# Designing an antibody against FtrA

The target is FtrA, a transcriptional activator from Yersinia. Its sequence, which may cover only one domain, is: MPVAKETHRDIAKLMERGRGTLGKNWTISQMAAELALSERTFLRRFSAATGQTPKIWLQHEKMHRAKVLLESDQMNITAIAEYCGFQTIEGFRDAFRQTIGITPAVYRRRFKYN

The starting antibody Fv is: VH: EVQLVESGGGLVQPGGSLRLSCAASGFTIDDKSMHWVRQAPGKGLEWVGWIDLEDDYTDYADSVKGRFTISADTSKNTAYLQMNSLRAEDTAVYYCARLMGPSGYWGQGTLVTVSS VL: DIQMTQSPSSLSASVGDRVTITCRASQDILEILAWYQQKPGKAPKLLIYSADILKSGVPSRFSGSGSGTDFTLTISSLQPEDFATYYCQQLYSNHITFGQGTKVEIK

Here is the predicted structure of the unmutated complex.
Amino acid sequence: MPVAKETHRDIAKLMERGRGTLGKNWTISQMAAELALSERTFLRRFSAATGQTPKIWLQHEKMHRAKVLLESDQMNITAIAEYCGFQTIEGFRDAFRQTIGITPAVYRRRFKYN
Amino acid sequence: EVQLVESGGGLVQPGGSLRLSCAASGFTIDDKSMHWVRQAPGKGLEWVGWIDLEDDYTDYADSVKGRFTISADTSKNTAYLQMNSLRAEDTAVYYCARLMGPSGYWGQGTLVTVSS
Amino acid sequence: DIQMTQSPSSLSASVGDRVTITCRASQDILEILAWYQQKPGKAPKLLIYSADILKSGVPSRFSGSGSGTDFTLTISSLQPEDFATYYCQQLYSNHITFGQGTKVEIK
């Protein structure tokens, strides 16, 4: 079944909860368990509903949140990484560079002086 | 095994200078943050300052600003705390630490005694 | 600088007691608060980060709660090894600050 209305609602609810708890280090296993699905079924249904993997989606949500916090210029970059659920500052920096194209420090500098 | 080892503590006279080292092992310090925290005998914890090695940004507690300088040498995987114009109230155990909660580590500290 | 005010400064408790320590920040720090335990002659040991996340290897009798300005560390059933000094710490701003500490003593 390529698209089920109940499946879309369940995925949408999980995504909303994930956005509210980015610091929680969600795993594929935990996401699947939340919906009472196997990991394989969860991955297939998530991709069908959203067009992306849960891992890629979660990383994009974390990067969106980080951009907003960097723009405020009030939070320590290490604190932003922790708030966004990263285990290390280097992991945060790598993910931010891969997604945004520049480091968090460079991003903050450019925003501040624009 | 991740480890932070402070060294360079000792007895110094008021007005003197001392440089502390924080040698890291089990990870590389390049592009990471490193903090110094001190604790006077029988007192609480006091943040001293930090360096963000991504851009070498430093900042310091007001009590040490202008007297202390934090630096690092990534080729030696070591951070430094240069302490100048030392005062009796700078007497403390000095820790280096990474303070990001999920990946935080503390050294065991090195004692600095400022006494005439 | 963000002021971190702990309460109480000290307390006496018996093994098995429920202990509660509070920490108030002078401004909103979201959930960017850590709790540390320190025993004499030792480096501080992280117990809780992000206000309520238990560090790996820390006993489940420790818990944290709060956000914004008001935070609480709870020890549900005090054990002999829990007699120590506890510190809260904000990492929200570049100027890191600690609470003044709470000494938990055996009654």
């Amino acid at each position: 079944m390529p698209v089920a209305k109940e499946t879309h609602r369940d995925i949408a609810k999980l995504m909303e909860r994930g956005r509210g708890t980015l610091g929680k280090n969600w795993t594929i296993s935990q996401m699947a368990a939340e919906l009472a699905l196997s990991e394989r079924t969860f991955l297939r249904r998530f991709s069908a509903a959203t067009g992306q993997t849960p891992k890629i989606w979660l990383q994009h949500e974390k990067m969106h949140r980080a951009k907003v916090l960097l723009e405020s210029d009030q939070m320590n970059i290490t604190a932003i990484a922790e708030y966004c659920g990263f285990q290390t500052i280097e992991g945060f920096r790598d993910a931010f560079r891969q997604t945004i194209g520049i480091t968090p420090a460079v991003y903050r500098r450019r925003f501040k002086y624009n | 095994e991740v480890q932070l080892v402070e060294s360079g503590g000792g007895l110094v006279q008021p007005g003197g200078s001392l440089r502390l080292s924080c040698a890291a092992s089990g990870f590389t310090i390049d592009d990471k943050s490193m903090h110094w925290v001190r604790q006077a005998p029988g007192k609480g914890l006091e943040w001293v300052g930090w360096i963000d090695l991504e851009d070498d940004y430093t900042d310091y507690a007001d009590s040490v600003k202008g007297r202390f300088t934090i630096s690092a040498d990534t080729s030696k995987n070591t951070a430094y705390l240069q302490m100048n114009s030392l005062r009796a109230e700078d007497t403390a155990v000095y820790y280096c630490a990474r303070l990001m909660g999920p990946s935080g580590y503390w050294g065991q500290g090195t004692l600095v005694t400022v006494s005439s | 600088d963000i002021q971190m005010t702990q309460s109480p400064s000290s307390l006496s408790a018996s093994v098995g007691d429920r202990v509660t320590i509070t920490c108030r920040a002078s401004q909103d720090i979201l959930e960017i608060l850590a709790w540390y335990q320190q025993k004499p002659g030792k480096a501080p040991k992280l117990l809780i980060y992000s206000a309520d996340i238990l560090k790996s290897g820390v006993p489940s009798r420790f818990s944290g709660s709060g956000s914004g300005t008001d935070f609480t560390l709870t020890i549900s059933s005090l054990q002999p090894e829990d007699f120590a000094t506890y510190y809260c710490q904000q990492l929200y701003s570049n100027h890191i600050t600690f609470g003044q500490g709470t000494k938990v003593e055996i009654k």

The site runs from a loop containing M75 and N76, along a helix bearing E82 and Y83, through another loop to a charged helix with E90, R93 and D94. Target residues have no prefix, while H: and L: mark the antibody's heavy and light chains, each numbered sequentially. All structures here, and every gain, loss or tie in binding, are computed rather than measured.

## The edges of the site

H:E54 forms a salt bridge with R93 and hydrogen-bonds to T103, while H:S103 touches Q87 and T88. How does H:E54R + H:S103Q compare with the start?

Predicted affinity falls, and the model cannot place the variant reliably. Arginine facing R93 would turn attraction into repulsion, though either mutation could be responsible.

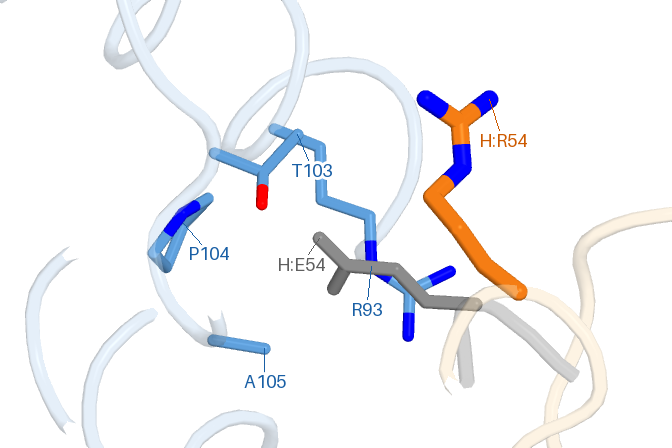
H:E54R near R93 and T103, with the old side chain gray, the new one orange and target residues blue. Throughout, dashed lines are the polar contacts of just the one model drawn; a bond that most other predictions lack is treated as absent in the text.

What does L:I53T do to a CDR-L2 residue that only grazes G23?

It underperforms in silico, with no dependable binding geometry. So faint a contact does not explain the loss.

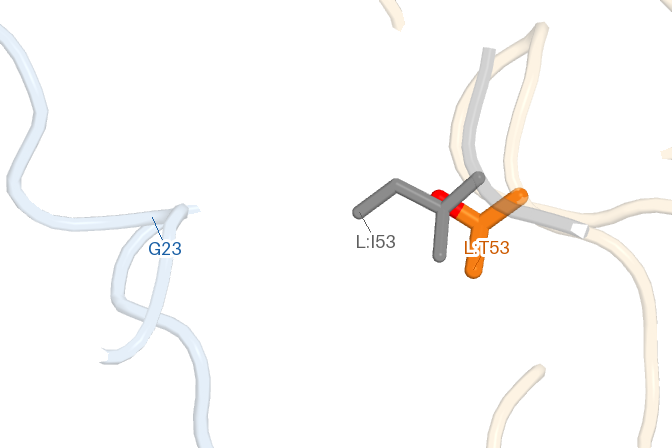
L:I53T beside G23.

## The third loops and their neighbors

H:P102 rests against E82 and Q87, while H:S33, L:L91 and L:N94 merely brush the target. How does H:S33P + H:P102D + L:L91Q + L:N94L fare?

The calculation disfavors it and leaves its placement uncertain. Aspartate beside E82 may be repelled, but that mutation is not isolated.

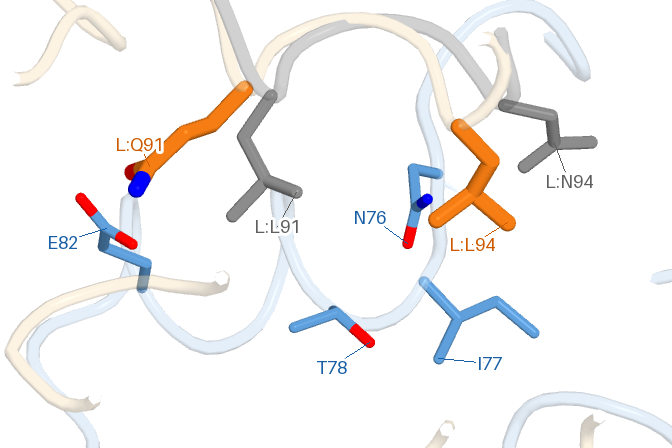
L:L91Q and L:N94L near N76, T78 and E82, overlaid on the earlier pose.

H:R98 pairs with E90, and L:I96 has no lasting target contact. What follows from H:R98E + L:I96R?

Predicted affinity drops, and no reliable complex emerges. Glutamate could repel E90, or the new arginine could disturb the pairing of the antibody chains.

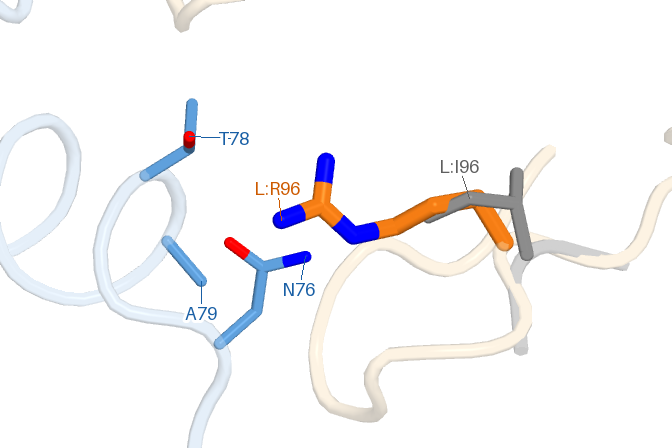
L:I96R with N76, T78 and A79, overlaid on the earlier pose.

Consider H:D52N + H:S103R + L:S93G + L:N94D. H:D52 pairs with R93, H:S103 bonds to the Q87 backbone, and both light-chain residues skim N76. What happens?

The variant is inferior by the score, and its docking is unresolved. Neutralizing an acidic partner of R93 is one plausible cost among several.

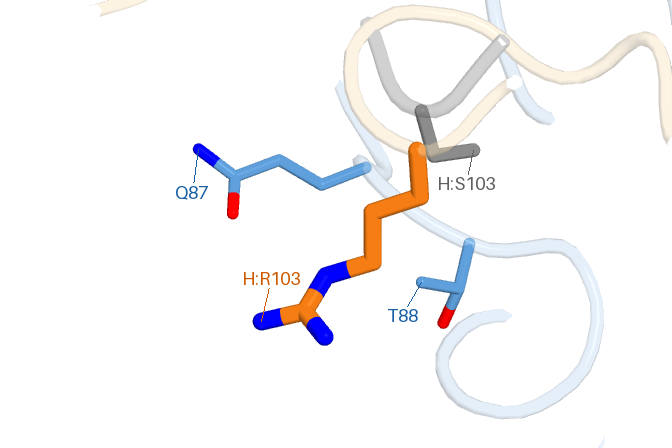
H:S103R beside Q87 and T88.

H:S33G + H:R98N + H:P102L + L:I32T alters a marginal serine, a partner of E90, the proline against E82 and an isoleucine against A79 and Y83. What is the effect?

It underperforms in silico, without a trustworthy pose. Threonine may cover less nonpolar surface, and replacing proline may loosen CDR-H3.

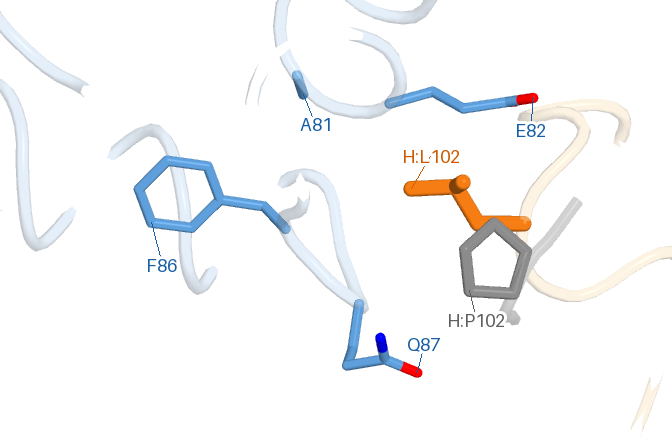
H:P102L near E82 and Q87, overlaid on the earlier pose.

H:L99 makes no steady target contact, and L:L91 lightly touches N76, T78, A79 and E82. How does H:L99K + L:L91F do?

Predicted affinity falls, and the binding arrangement is unclear. Phenylalanine may crowd the helix, or lysine may unsettle CDR-H3.

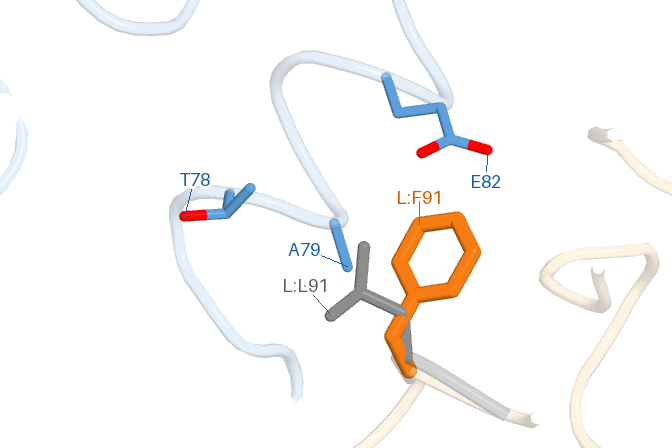
L:L91F near T78, A79 and E82, overlaid on the earlier pose.

What about H:D31G + L:L91G, which removes that same leucine and an aspartate whose backbone bonds to R93?

The calculation favors it, making it the best design so far. H:G31 keeps the backbone bond, L:G91 gains one to N76, and L:I32 now reaches M75 and E82, although H:S103 leaves T88. Less bulk may let the light chain settle closer, but removing an acid near E90 and D94 could also help.

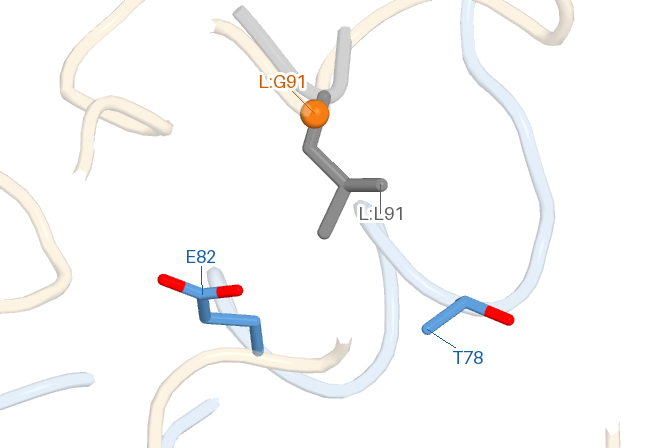
L:L91G beside T78 and E82.

On this new background, H:R98 pairs with E90, H:S103 bonds to Q87, L:I53 grazes G23 and the L:S93 backbone bonds to N76. How does H:R98K + H:S103K + L:I53V + L:S93Y compare?

Predicted affinity falls sharply, with no convincing placement. Large side chains may not fit where the serines sit, though neither is tested alone.

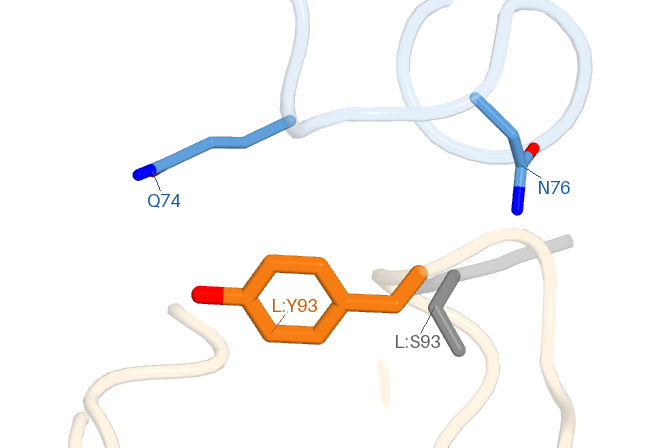
L:S93Y near Q74 and N76.

## The charged helix and the N76 loop

H:G31 meets R93 through its backbone. What does H:G31R do?

Predicted affinity rises, and the mutation is carried forward. Arginine preserves that bond, lies against E90 and forms a salt bridge with D94. Its length and positive charge appear to suit this acidic patch.

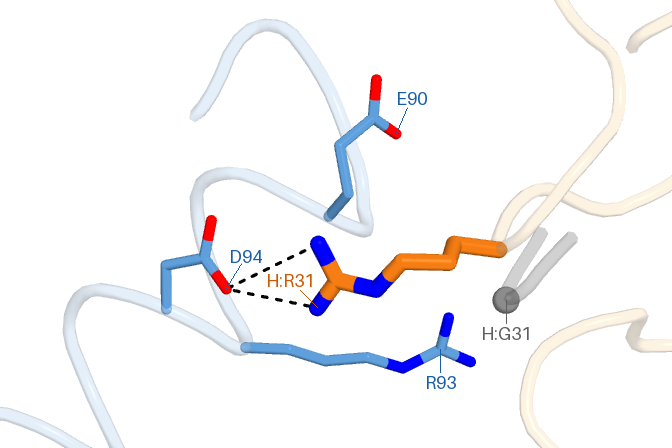
H:G31R with E90, R93 and D94.

L:N94 makes only glancing contact with N76. How does L:N94G fare?

It is inferior by the score and is set aside. Glycine touches N76 just as lightly, so the contacts offer no explanation.

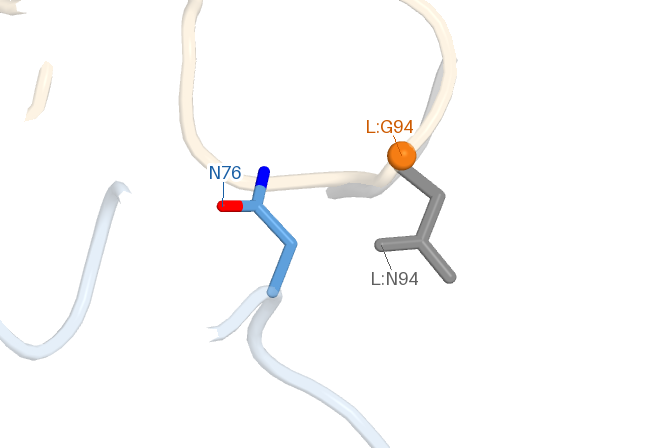
L:N94G beside N76.

H:S33 has no steady contact at this stage, L:E31 lies against Y83, L:I53 skims G23 and L:N94 skims N76. What comes of H:S33E + L:E31N + L:I53T + L:N94G?

It outperforms in silico and becomes the best design so far, although two of its mutations lost ground alone. L:N31 stays against Y83, L:T53 leaves the target, L:G94 bonds to N76 through its backbone, and L:S93 bonds to the Q74 backbone. H:R98 regains a lapsed salt bridge with E90, while H:M100 loses Q87 and L:I32 loses M75.

The new bonds may outweigh the like charge that H:E33 brings near E90, but no single mutation can take the credit.

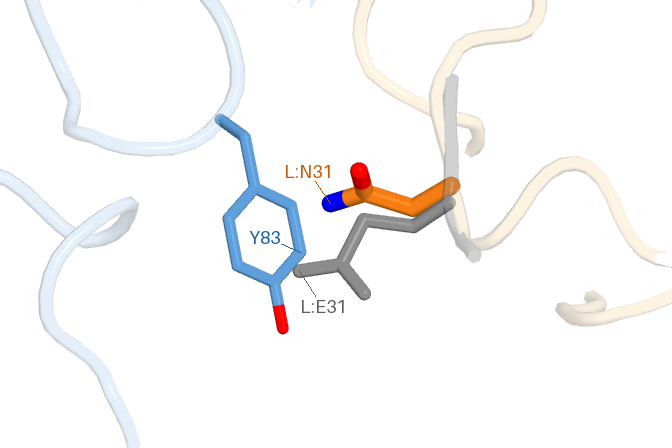
L:E31N against Y83.

How does H:R98P, replacing the arginine paired with E90, compare?

Predicted affinity is about the same, and arginine is retained. Proline makes no lasting target contact, and H:S103 loses a bond to Q87, but H:E33 trades its proximity to E90 for a hydrogen bond with T78. That relief may offset the missing salt bridge, which seems dispensable here.

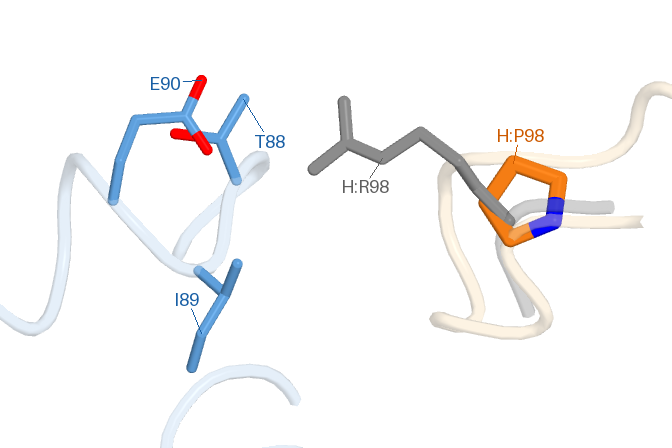
H:R98P near T88, I89 and E90.

L:Y92 rests on M75 and shares a backbone hydrogen bond with N76. What does L:Y92F do?

The calculation rates the two about equally, so tyrosine stays. Phenylalanine keeps both interactions, suggesting that the hydroxyl adds little.

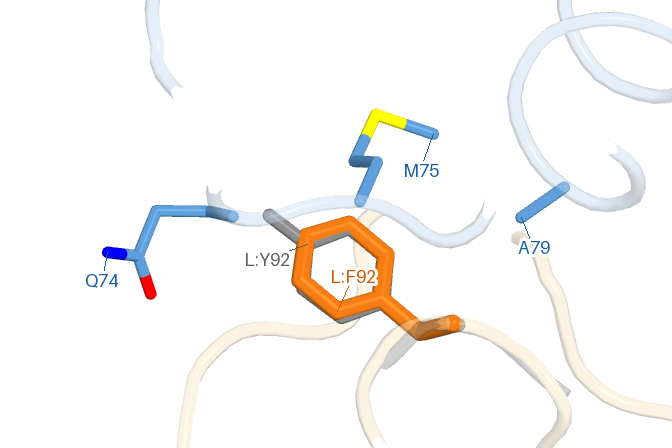
L:Y92F with Q74, M75 and A79.

## The surface around I89 and Y83

H:M100 nestles among A81, E82, F86, T88 and I89. H:G101 grazes E82, L:L30 covers M75 and Y83, and L:S93 bonds to Q74. How does H:M100T + H:G101H + L:L30E + L:S93L fare?

It is far inferior by the score, and cannot be docked with confidence. Polar replacements for methionine and leucine probably sacrifice nonpolar packing, while histidine may crowd the loop.

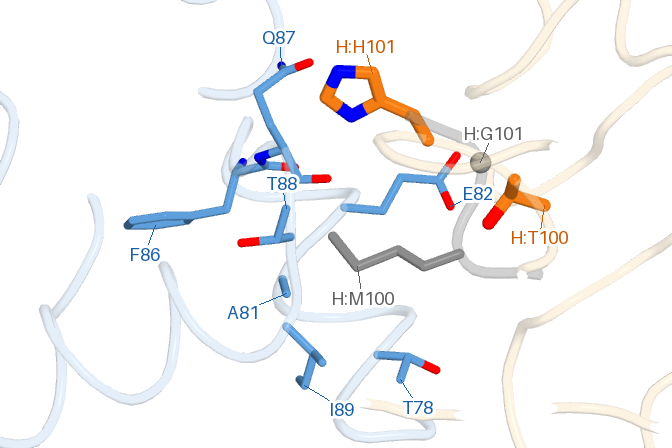
H:M100T and H:G101H near E82, F86 and I89, overlaid on the earlier pose.

What about H:M100D + L:N31E, changing that methionine and the asparagine against Y83?

Predicted affinity drops steeply. H:D100 only brushes T78, T88 and I89, and L:E31 scarcely reaches Y83. H:R98 loses E90 and H:P102 loses E82, though H:E33 gains T78. Earlier designs accommodated L:E31, so the likelier cause is a short, charged side chain in methionine's largely nonpolar niche.

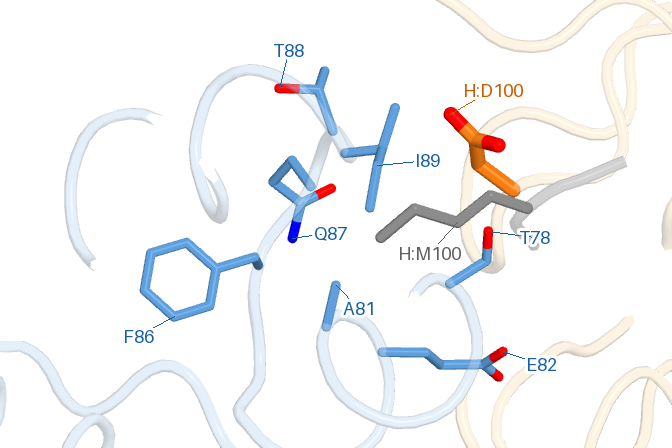
H:M100D with T78, T88 and I89.

H:E33 sits close to the like-charged E90. What is the effect of H:E33Y?

It performs about equally in silico and is not adopted. Tyrosine removes the charge conflict and leans on I89, but the H:R98 salt bridge disappears, perhaps cancelling the benefit.

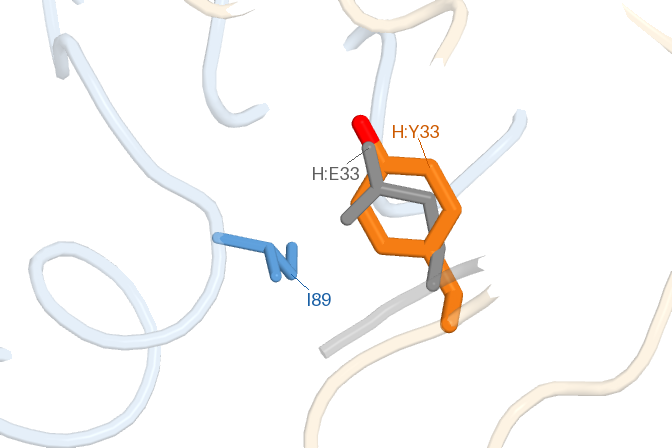
H:E33Y beside I89.

H:E54 pairs with R93, L:N31 touches Y83, L:I32 fits against A79, E82 and Y83, and L:G94 bonds to N76. How does H:E54D + L:N31R + L:I32W + L:G94N compare?

The calculation strongly disfavors it and finds no secure pose. Tryptophan may be too bulky against the helix, and aspartate may reach R93 less well, but these effects cannot be separated.

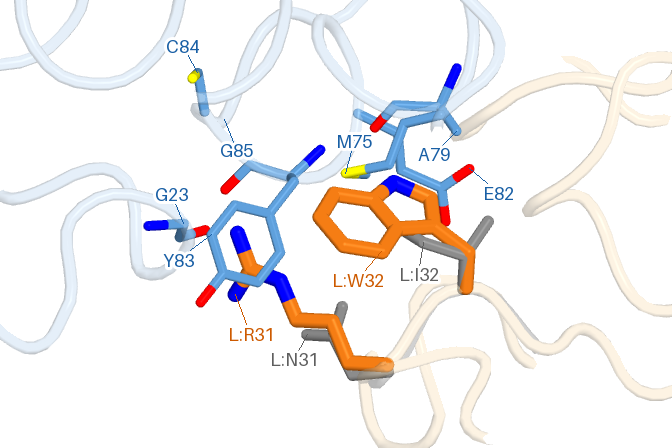
L:I32W and L:N31R near A79, E82 and Y83, overlaid on the earlier pose.

## What FtrA wants from a binder

The best design overall carries H:D31R + H:S33E + L:E31N + L:I53T + L:L91G + L:N94G. Its predicted affinity is far above the start's, and its interface is confidently modelled.

Its sequence is: VH: EVQLVESGGGLVQPGGSLRLSCAASGFTIDRKEMHWVRQAPGKGLEWVGWIDLEDDYTDYADSVKGRFTISADTSKNTAYLQMNSLRAEDTAVYYCARLMGPSGYWGQGTLVTVSS VL: DIQMTQSPSSLSASVGDRVTITCRASQDILNILAWYQQKPGKAPKLLIYSADTLKSGVPSRFSGSGSGTDFTLTISSLQPEDFATYYCQQGYSGHITFGQGTKVEIK

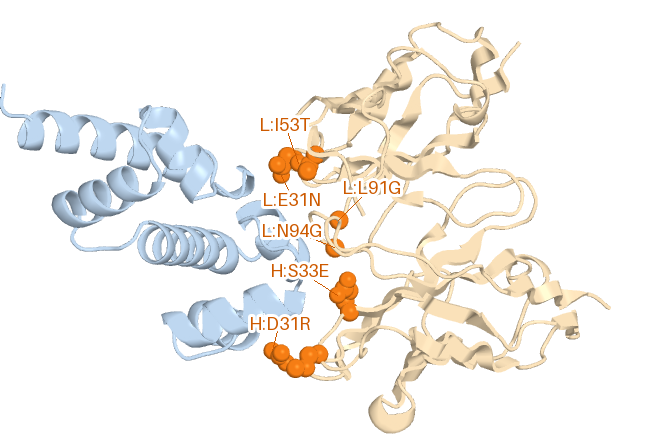
The final complex, with the target pale blue, the binder pale orange and side chains that differ from the start as orange spheres.

On the heavy chain, the predictions favor a long nonpolar side chain at H:100, reaching A81, F86 and I89. They also favor complementary charges along the neighboring helix: arginine at H:31 for D94, lysine at H:32 for E90, and acids at H:52 and H:54 for R93. Only the H:31 gain is isolated by a single mutation, and H:33 and H:98 show some latitude.

On the light chain, the favored design has aliphatic residues at L:30 and L:32 against Y83, and an aromatic ring at L:92 against M75. Small residues at L:91, L:93 and L:94 accompany hydrogen bonds to Q74 and N76, though glycine at L:94 is favored only in combination.

The calculations argue against short polar residues at H:100. More tentatively, since the evidence comes from combined mutations, they discourage removing the acids facing R93 or adding bulk at H:103, L:32, L:91 and L:93.